The target is the sulfur relay protein TusB/DsrH from Acinetobacter.

Target sequence: MSNHTLYLIQSNYAATAQILEQLAQIYTPVDQIILMGEAVLQLEHSFLQNLPQIYMLENDAELLTQPLPDQVKLVNFADFADLCLGFNRCISMK

Starting binder: MTAEEIIESLLSRADEIEIDSEYPGFSMFHVKLNGKYFLVILVDEDEESYEDFDYDFAVVGYSEDDSSDYDFITIDELKEIIN

Structure prediction before any mutation:
Amino acid sequence: MSNHTLYLIQSNYAATAQILEQLAQIYTPVDQIILMGEAVLQLEHSFLQNLPQIYMLENDAELLTQPLPDQVKLVNFADFADLCLGFNRCISMK
Amino acid sequence: MTAEEIIESLLSRADEIEIDSEYPGFSMFHVKLNGKYFLVILVDEDEESYEDFDYDFAVVGYSEDDSSDYDFITIDELKEIIN
């Protein structure tokens, strides 16, 4: 069974908290999450803080004014393409 | 057909294209063609994405019936699906 899912969190700021709550219902330890766009502004959401690692698109990290937690791994665009190759599928949540 | 030609064919034939993200060197499209859904990610490491189909990497996802839940596929698989 290869249900390694990459979750693309692409929602606006207002929608992201609810999307993260929905994600908490289906997320498994073999999955990975990447925050993109305004979704990066919800980094302090409790679901994300409980994860050992999350990805964030480097270009969008510029929206943040505080140092990133150690669990956040920044990826540039080429790294993002490489990240996708490690997964069977993705779900775009926006 | 080259990978570039296959992707150009998908985008030119598409019934709907939604641009999800667009930065210099990075484009992400949600594409609908004949009731099927595709995710197309194009990356140009030189960050000059404004040139037509000038990219270093392409990632393609496919769904038969869902515009948000894609299986990653190869370019050869894409060619078979859209021909």

Every structure and binding outcome here is a prediction from a modeled interface, not a measurement.

## Step 1: D20→Q and F57→R

Binder D20 hydrogen-bonded to target Q10 and formed a salt bridge with target K94, while binder F57 only grazed target A78 and A81. Versus the starting design, the double mutant was predicted to bind better, and it became the parent, the design on which further mutations were made.

Q20 rested against both former partners. R57 formed a salt bridge with target D82 and a hydrogen bond to the A78 backbone. These bonds may have outweighed those lost, though neither mutation was tested alone.

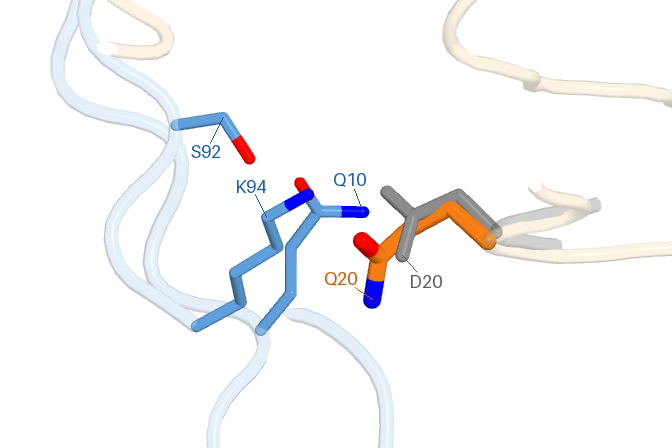
D20→Q with target Q10, S92 and K94 (old side chain gray, new orange, target blue). Dashes in these pictures mark polar contacts in a single prediction; the text counts only contacts that most of the models share.

## Step 2: F26→R and I41→V

Binder F26 packed against target M36, F77 and F80, and binder I41 against F80. When both mutations entered the parent, predicted binding was greatly weakened.

V41 still reached target F80. R26 touched target L57 and F77 and paired with D60, but left M36 and F80. A charge probably suited this hydrophobic patch poorly, although the smaller valine may have contributed.

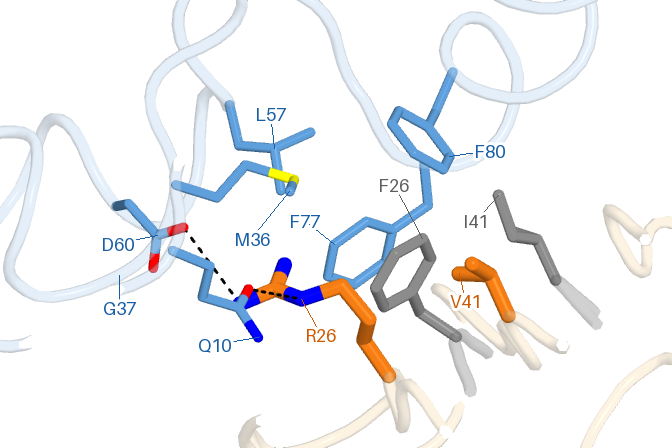
F26→R and I41→V with target residues including M36, D60, F77 and F80.

## Step 3: L39→F

Binder strand residue L39 lay just within reach of target L8 and C90. The mutant was modeled as a looser binder than the parent.

F39 packed against target C90, while binder M28 shifted from target F80 to Q10. The larger ring may have disturbed neighboring packing.

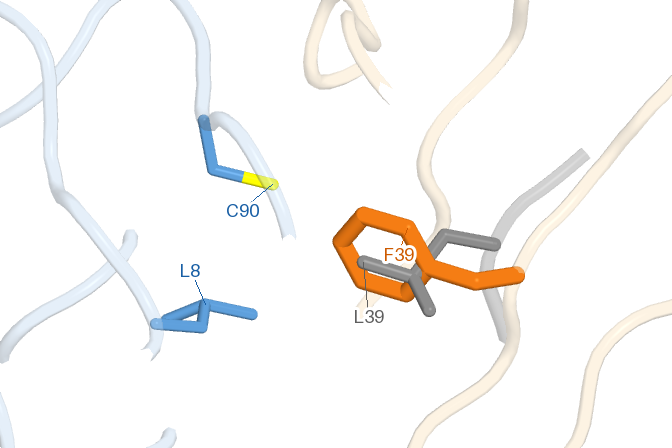
L39→F with target L8 and C90.

## Step 4: H30→Q and S68→L

Binder H30 hydrogen-bonded to target K94, and binder loop residue S68 paired backbone to backbone with target S92. Predicted affinity improved after these mutations, and both were carried forward.

Q30 made no lasting target contact. L68 kept the backbone bond and added packing against target K94. Leucine plausibly covered the hydrocarbon part of that lysine, but its contribution was not isolated.

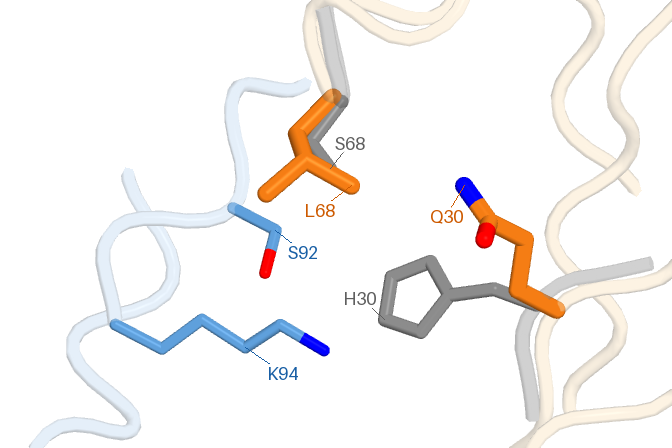
S68→L and H30→Q with target S92 and K94.

## Step 5: E47→A

E47, in a binder loop, lay against target F77. Versus the parent, the alanine mutant was predicted to bind worse.

A47 lost that contact, and binder R57 lost its hydrogen bond to target A78. Glutamate may have helped seat the binder along this target helix.

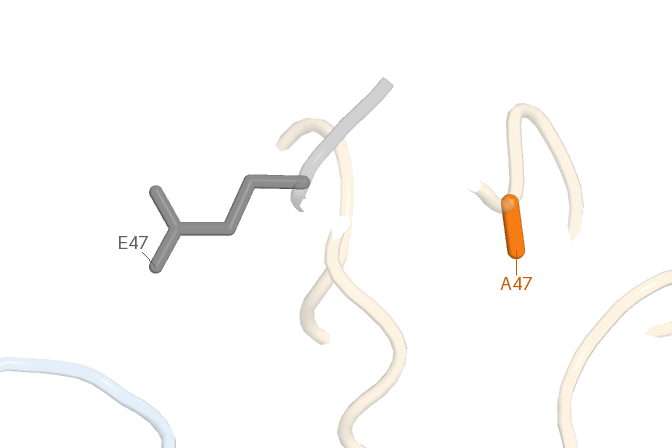
E47→A, with the old binder overlaid on the new pose and no target residue close enough to draw.

## Step 6: V43→F and L68→I

Binder V43 sat against target F77, A78 and A81, and binder L68 against target S92 and K94. With both mutations introduced, modeled binding was much weaker.

F43 touched the same residues as valine, whereas I68 kept only its backbone bond. Crowding by the ring, poorer packing by isoleucine, or both could have been responsible.

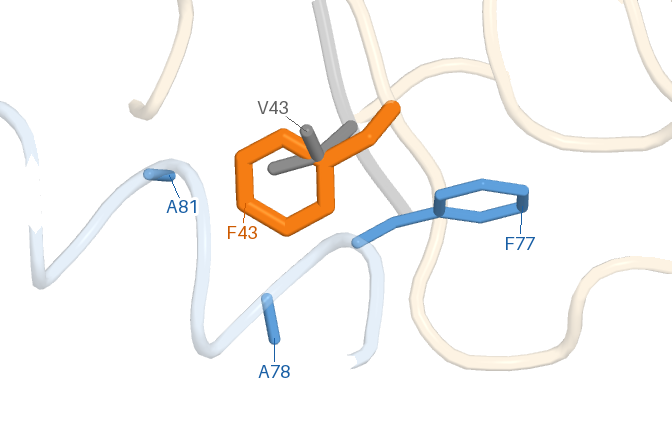
V43→F with target F77, A78 and A81.

## Step 7: D69→E

Binder D69 formed a salt bridge with target R89 and touched target I91. The prediction put the mutant on par with the parent, which was retained.

E69 made the same contacts, suggesting that this site accepted either length of acidic side chain.

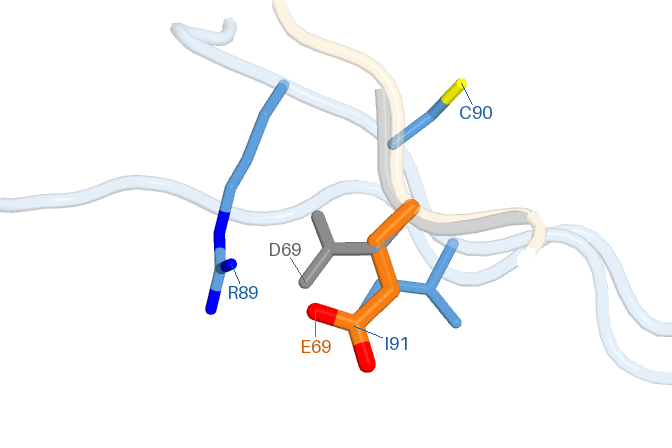
D69→E with target R89, C90 and I91.

## Step 8: Y23→E

Binder Y23 hydrogen-bonded to target D60 and leaned on target F77. Computed affinity improved after the mutation, and this design became the parent.

E23 still touched F77 but lost the D60 bond, so its own contacts did not explain the gain. Binder E47 acquired a hydrogen bond to the target F77 backbone, a possible indirect benefit.

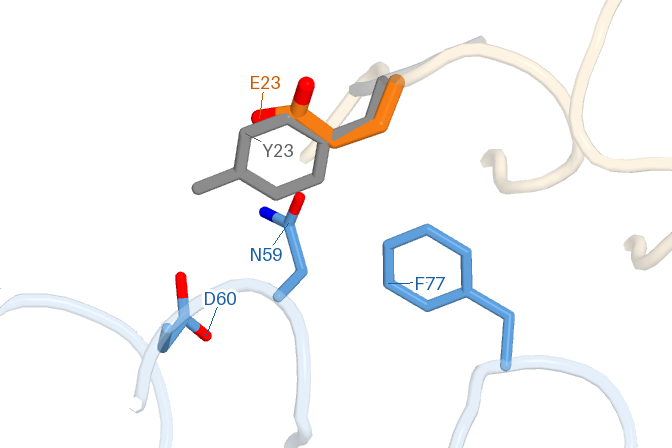
Y23→E with target N59, D60 and F77.

## Step 9: G25→I and F72→Q

Binder G25 skimmed target F77. Binder F72 nestled among target C84, F87, N88, R89 and C90, sharing a backbone hydrogen bond with N88. Versus the parent, the double mutant was predicted to bind far worse.

No reliable bound arrangement emerged, so contacts could not be assigned. Losing the aromatic anchor or restricting a glycine-containing loop were both plausible causes.

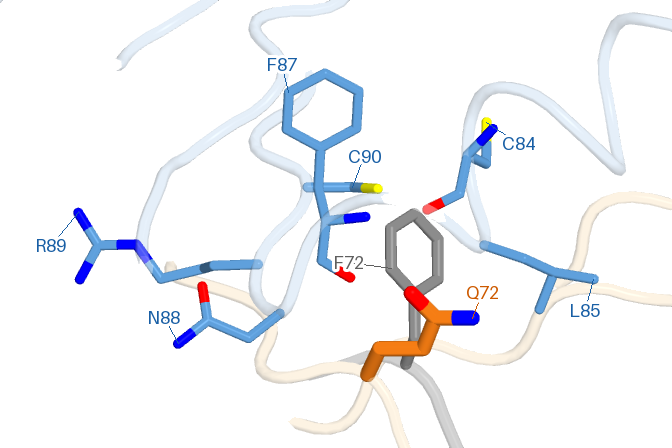
F72→Q with target C84, L85, F87, N88, R89 and C90.

## Step 10: E47→V

Binder E47 both touched target F77 and bonded to its backbone. When valine was introduced, predicted binding weakened.

V47 made neither contact, and binder R57 again lost its bond to target A78. Valine presumably lacked the reach and polar tip of glutamate.

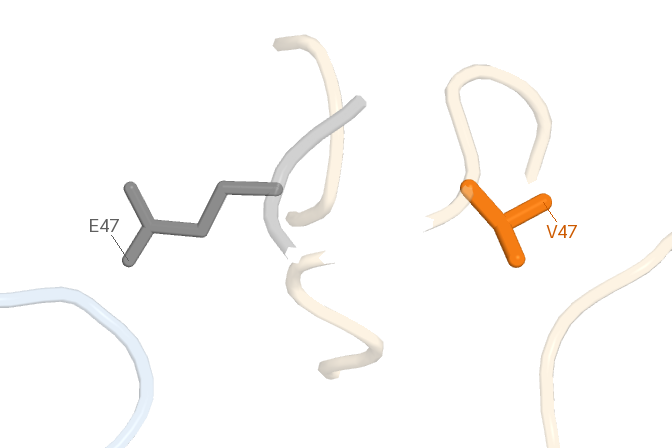
E47→V, with the old binder overlaid on the new pose.

## Step 11: R57→W

Binder loop residue R57 bonded to the target A78 backbone and paired with target D82. The mutant was modeled as a far looser binder than the parent.

W57 lay against target A81 and L85 but made neither polar interaction. Hydrophobic contact apparently could not replace them.

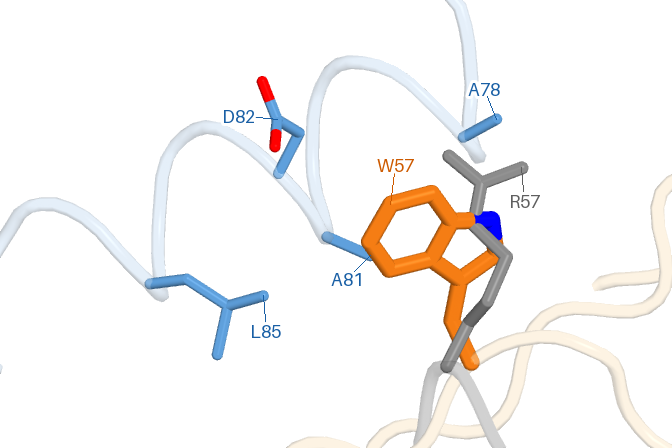
R57→W with target A78, A81, D82 and L85.

## Step 12: E47→M and D69→V

Binder E47 engaged target F77, while binder D69 paired with target R89 and touched I91. Predicted affinity fell sharply after these mutations.

M47 had no stable target contact. V69 touched target R89 and I91 without a salt bridge, and neighboring binder L68 lost its packing. Removing either carboxylate may have been costly.

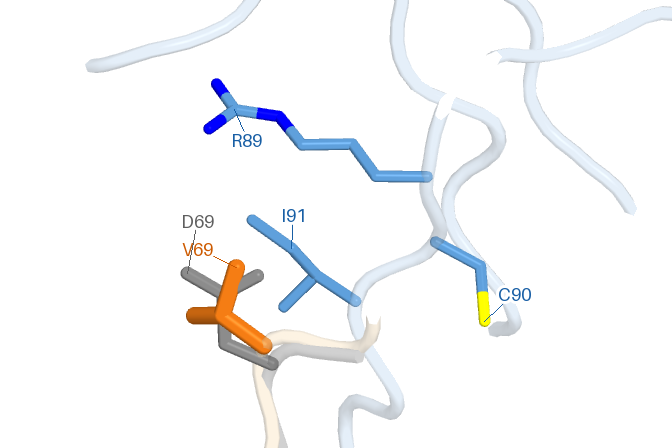
D69→V with target R89, C90 and I91.

## Step 13: F26→V

In the parent, binder F26 contacted target F77 and F80. Against that design, the valine mutant was expected to bind far worse.

V26 reached only F77, and binder V43 lost contact with target F77 and A81. As with arginine, F80 contact disappeared, suggesting that a large aromatic ring was better able to span both target phenylalanines.

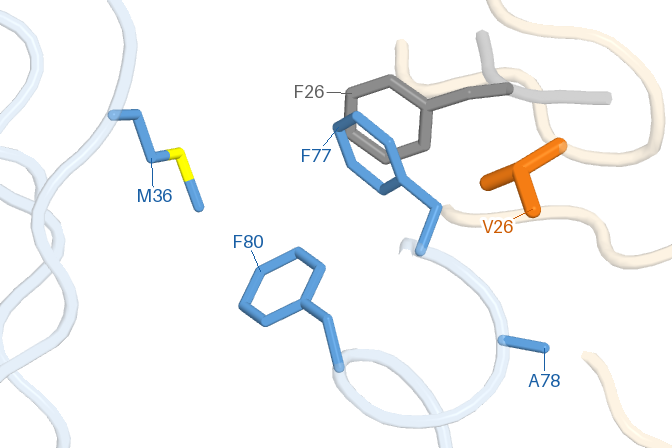
F26→V with target M36, F77, A78 and F80.

## Step 14: V43→L and D71→P

Binder V43 touched target F77, A78 and A81, while binder D71 only brushed target N88 and R89. Introducing the pair greatly weakened predicted binding.

L43 lost target A78, and binder E47 disengaged from target F77. P71 remained peripheral. Proline may have strained the strand that paired with the target, or leucine may have fitted the target helix poorly.

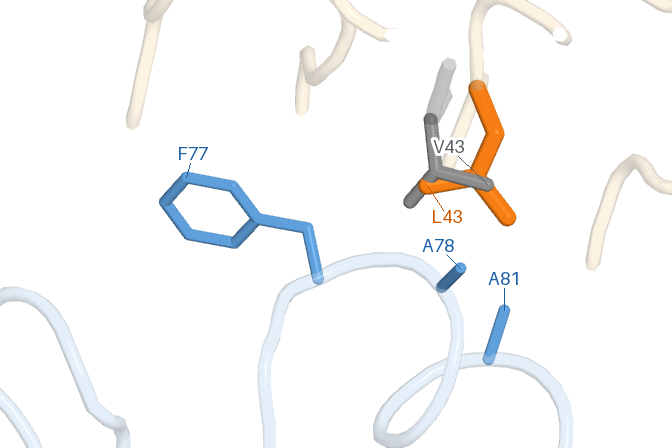
V43→L with target F77, A78 and A81.

## Step 15: E47→W

Binder E47 held target F77 through packing and a hydrogen bond. The tryptophan mutant was computed to bind more loosely than the parent.

W47 found no lasting partner on the target. Small, branched and bulky replacements had all lost this contact, which pointed to glutamate's chemistry rather than size alone.

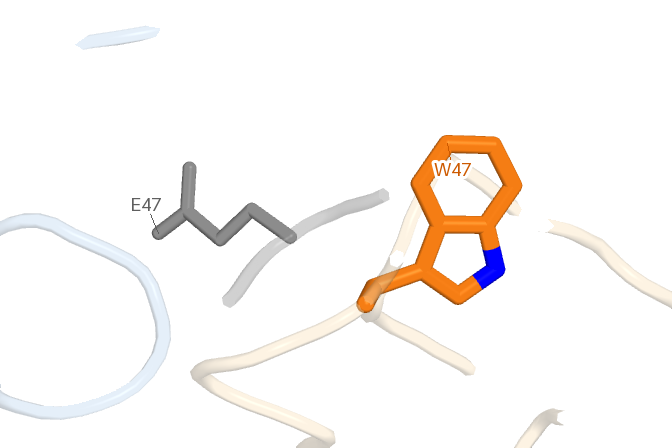
E47→W, with the old binder overlaid on the new pose.

## Step 16: F72→W

Binder F72 occupied the site between target C84 and residues F87 to C90. Predicted affinity was reduced after the mutation.

W72 added a hydrogen bond to the target C84 backbone but lost F87, and binder V59 moved from target C84 to L85. The larger ring probably fitted less well despite the added bond.

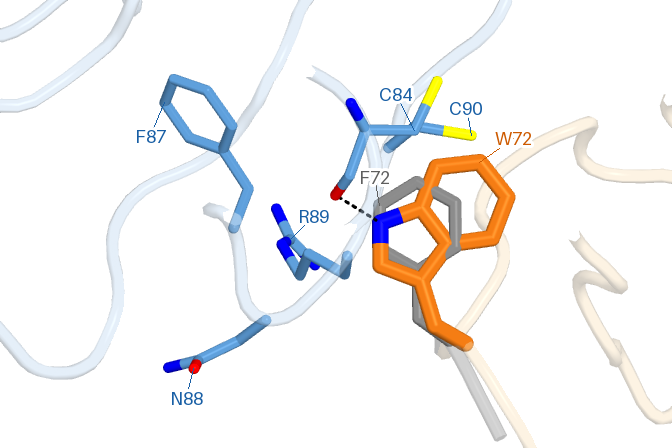
F72→W with target C84, F87, N88, R89 and C90.

## Step 17: L39→I and F72→L

Binder L39 scarcely reached target L8 and C90, while binder F72 spanned target C84 and F87 to C90. Versus the parent, the double mutant was predicted to bind worse.

I39 had no persistent target contact. L72 kept the backbone bond and most of the packing but lost target C84. Leucine may have underfilled the site, though the two effects were not separated.

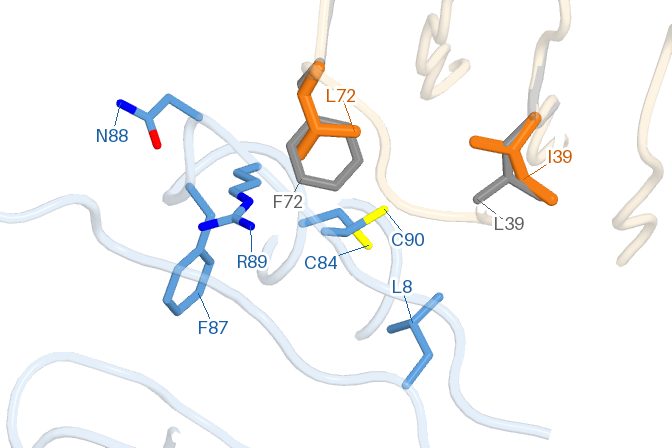
F72→L and L39→I with target L8, C84, F87, N88, R89 and C90.

## What the target wants

The best design came from step 8 and carried D20→Q, Y23→E, H30→Q, F57→R and S68→L. It was predicted to bind far better than the start, with a confidently modeled interface.

Final binder: MTAEEIIESLLSRADEIEIQSEEPGFSMFQVKLNGKYFLVILVDEDEESYEDFDYDRAVVGYSEDDSLDYDFITIDELKEIIN

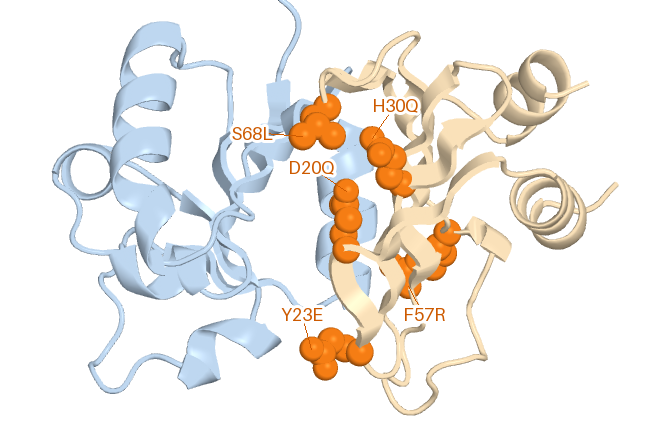
The final complex, with the target pale blue, the binder pale orange and side chains that differ from the start as orange spheres.

Along the target helix bearing F77, F80 and A81, the predictions favored a hydrophobic binder face, with phenylalanine at 26 and compact valine at 43, supported by I41 and V59. They also favored two polar anchors: glutamate at binder 47 for the target F77 backbone, and arginine at binder 57 for target D82 and the A78 backbone.

Along target N88 to S92, the favored binder paired its backbone through positions 68, 70 and 72, with leucine at 68, either acidic residue at 69 facing target R89, and phenylalanine at 72. Binder E18 and Q20 added polar links to target K94 and Q10, respectively.

The predictions disfavored hydrophobic replacements for the polar anchors, shrinking binder F26, resizing F72 and enlarging L39. Charge at 26, bulk at 25 or 43, valine at 69 and proline at 71 also looked unfavorable, but each was seen only alongside another mutation.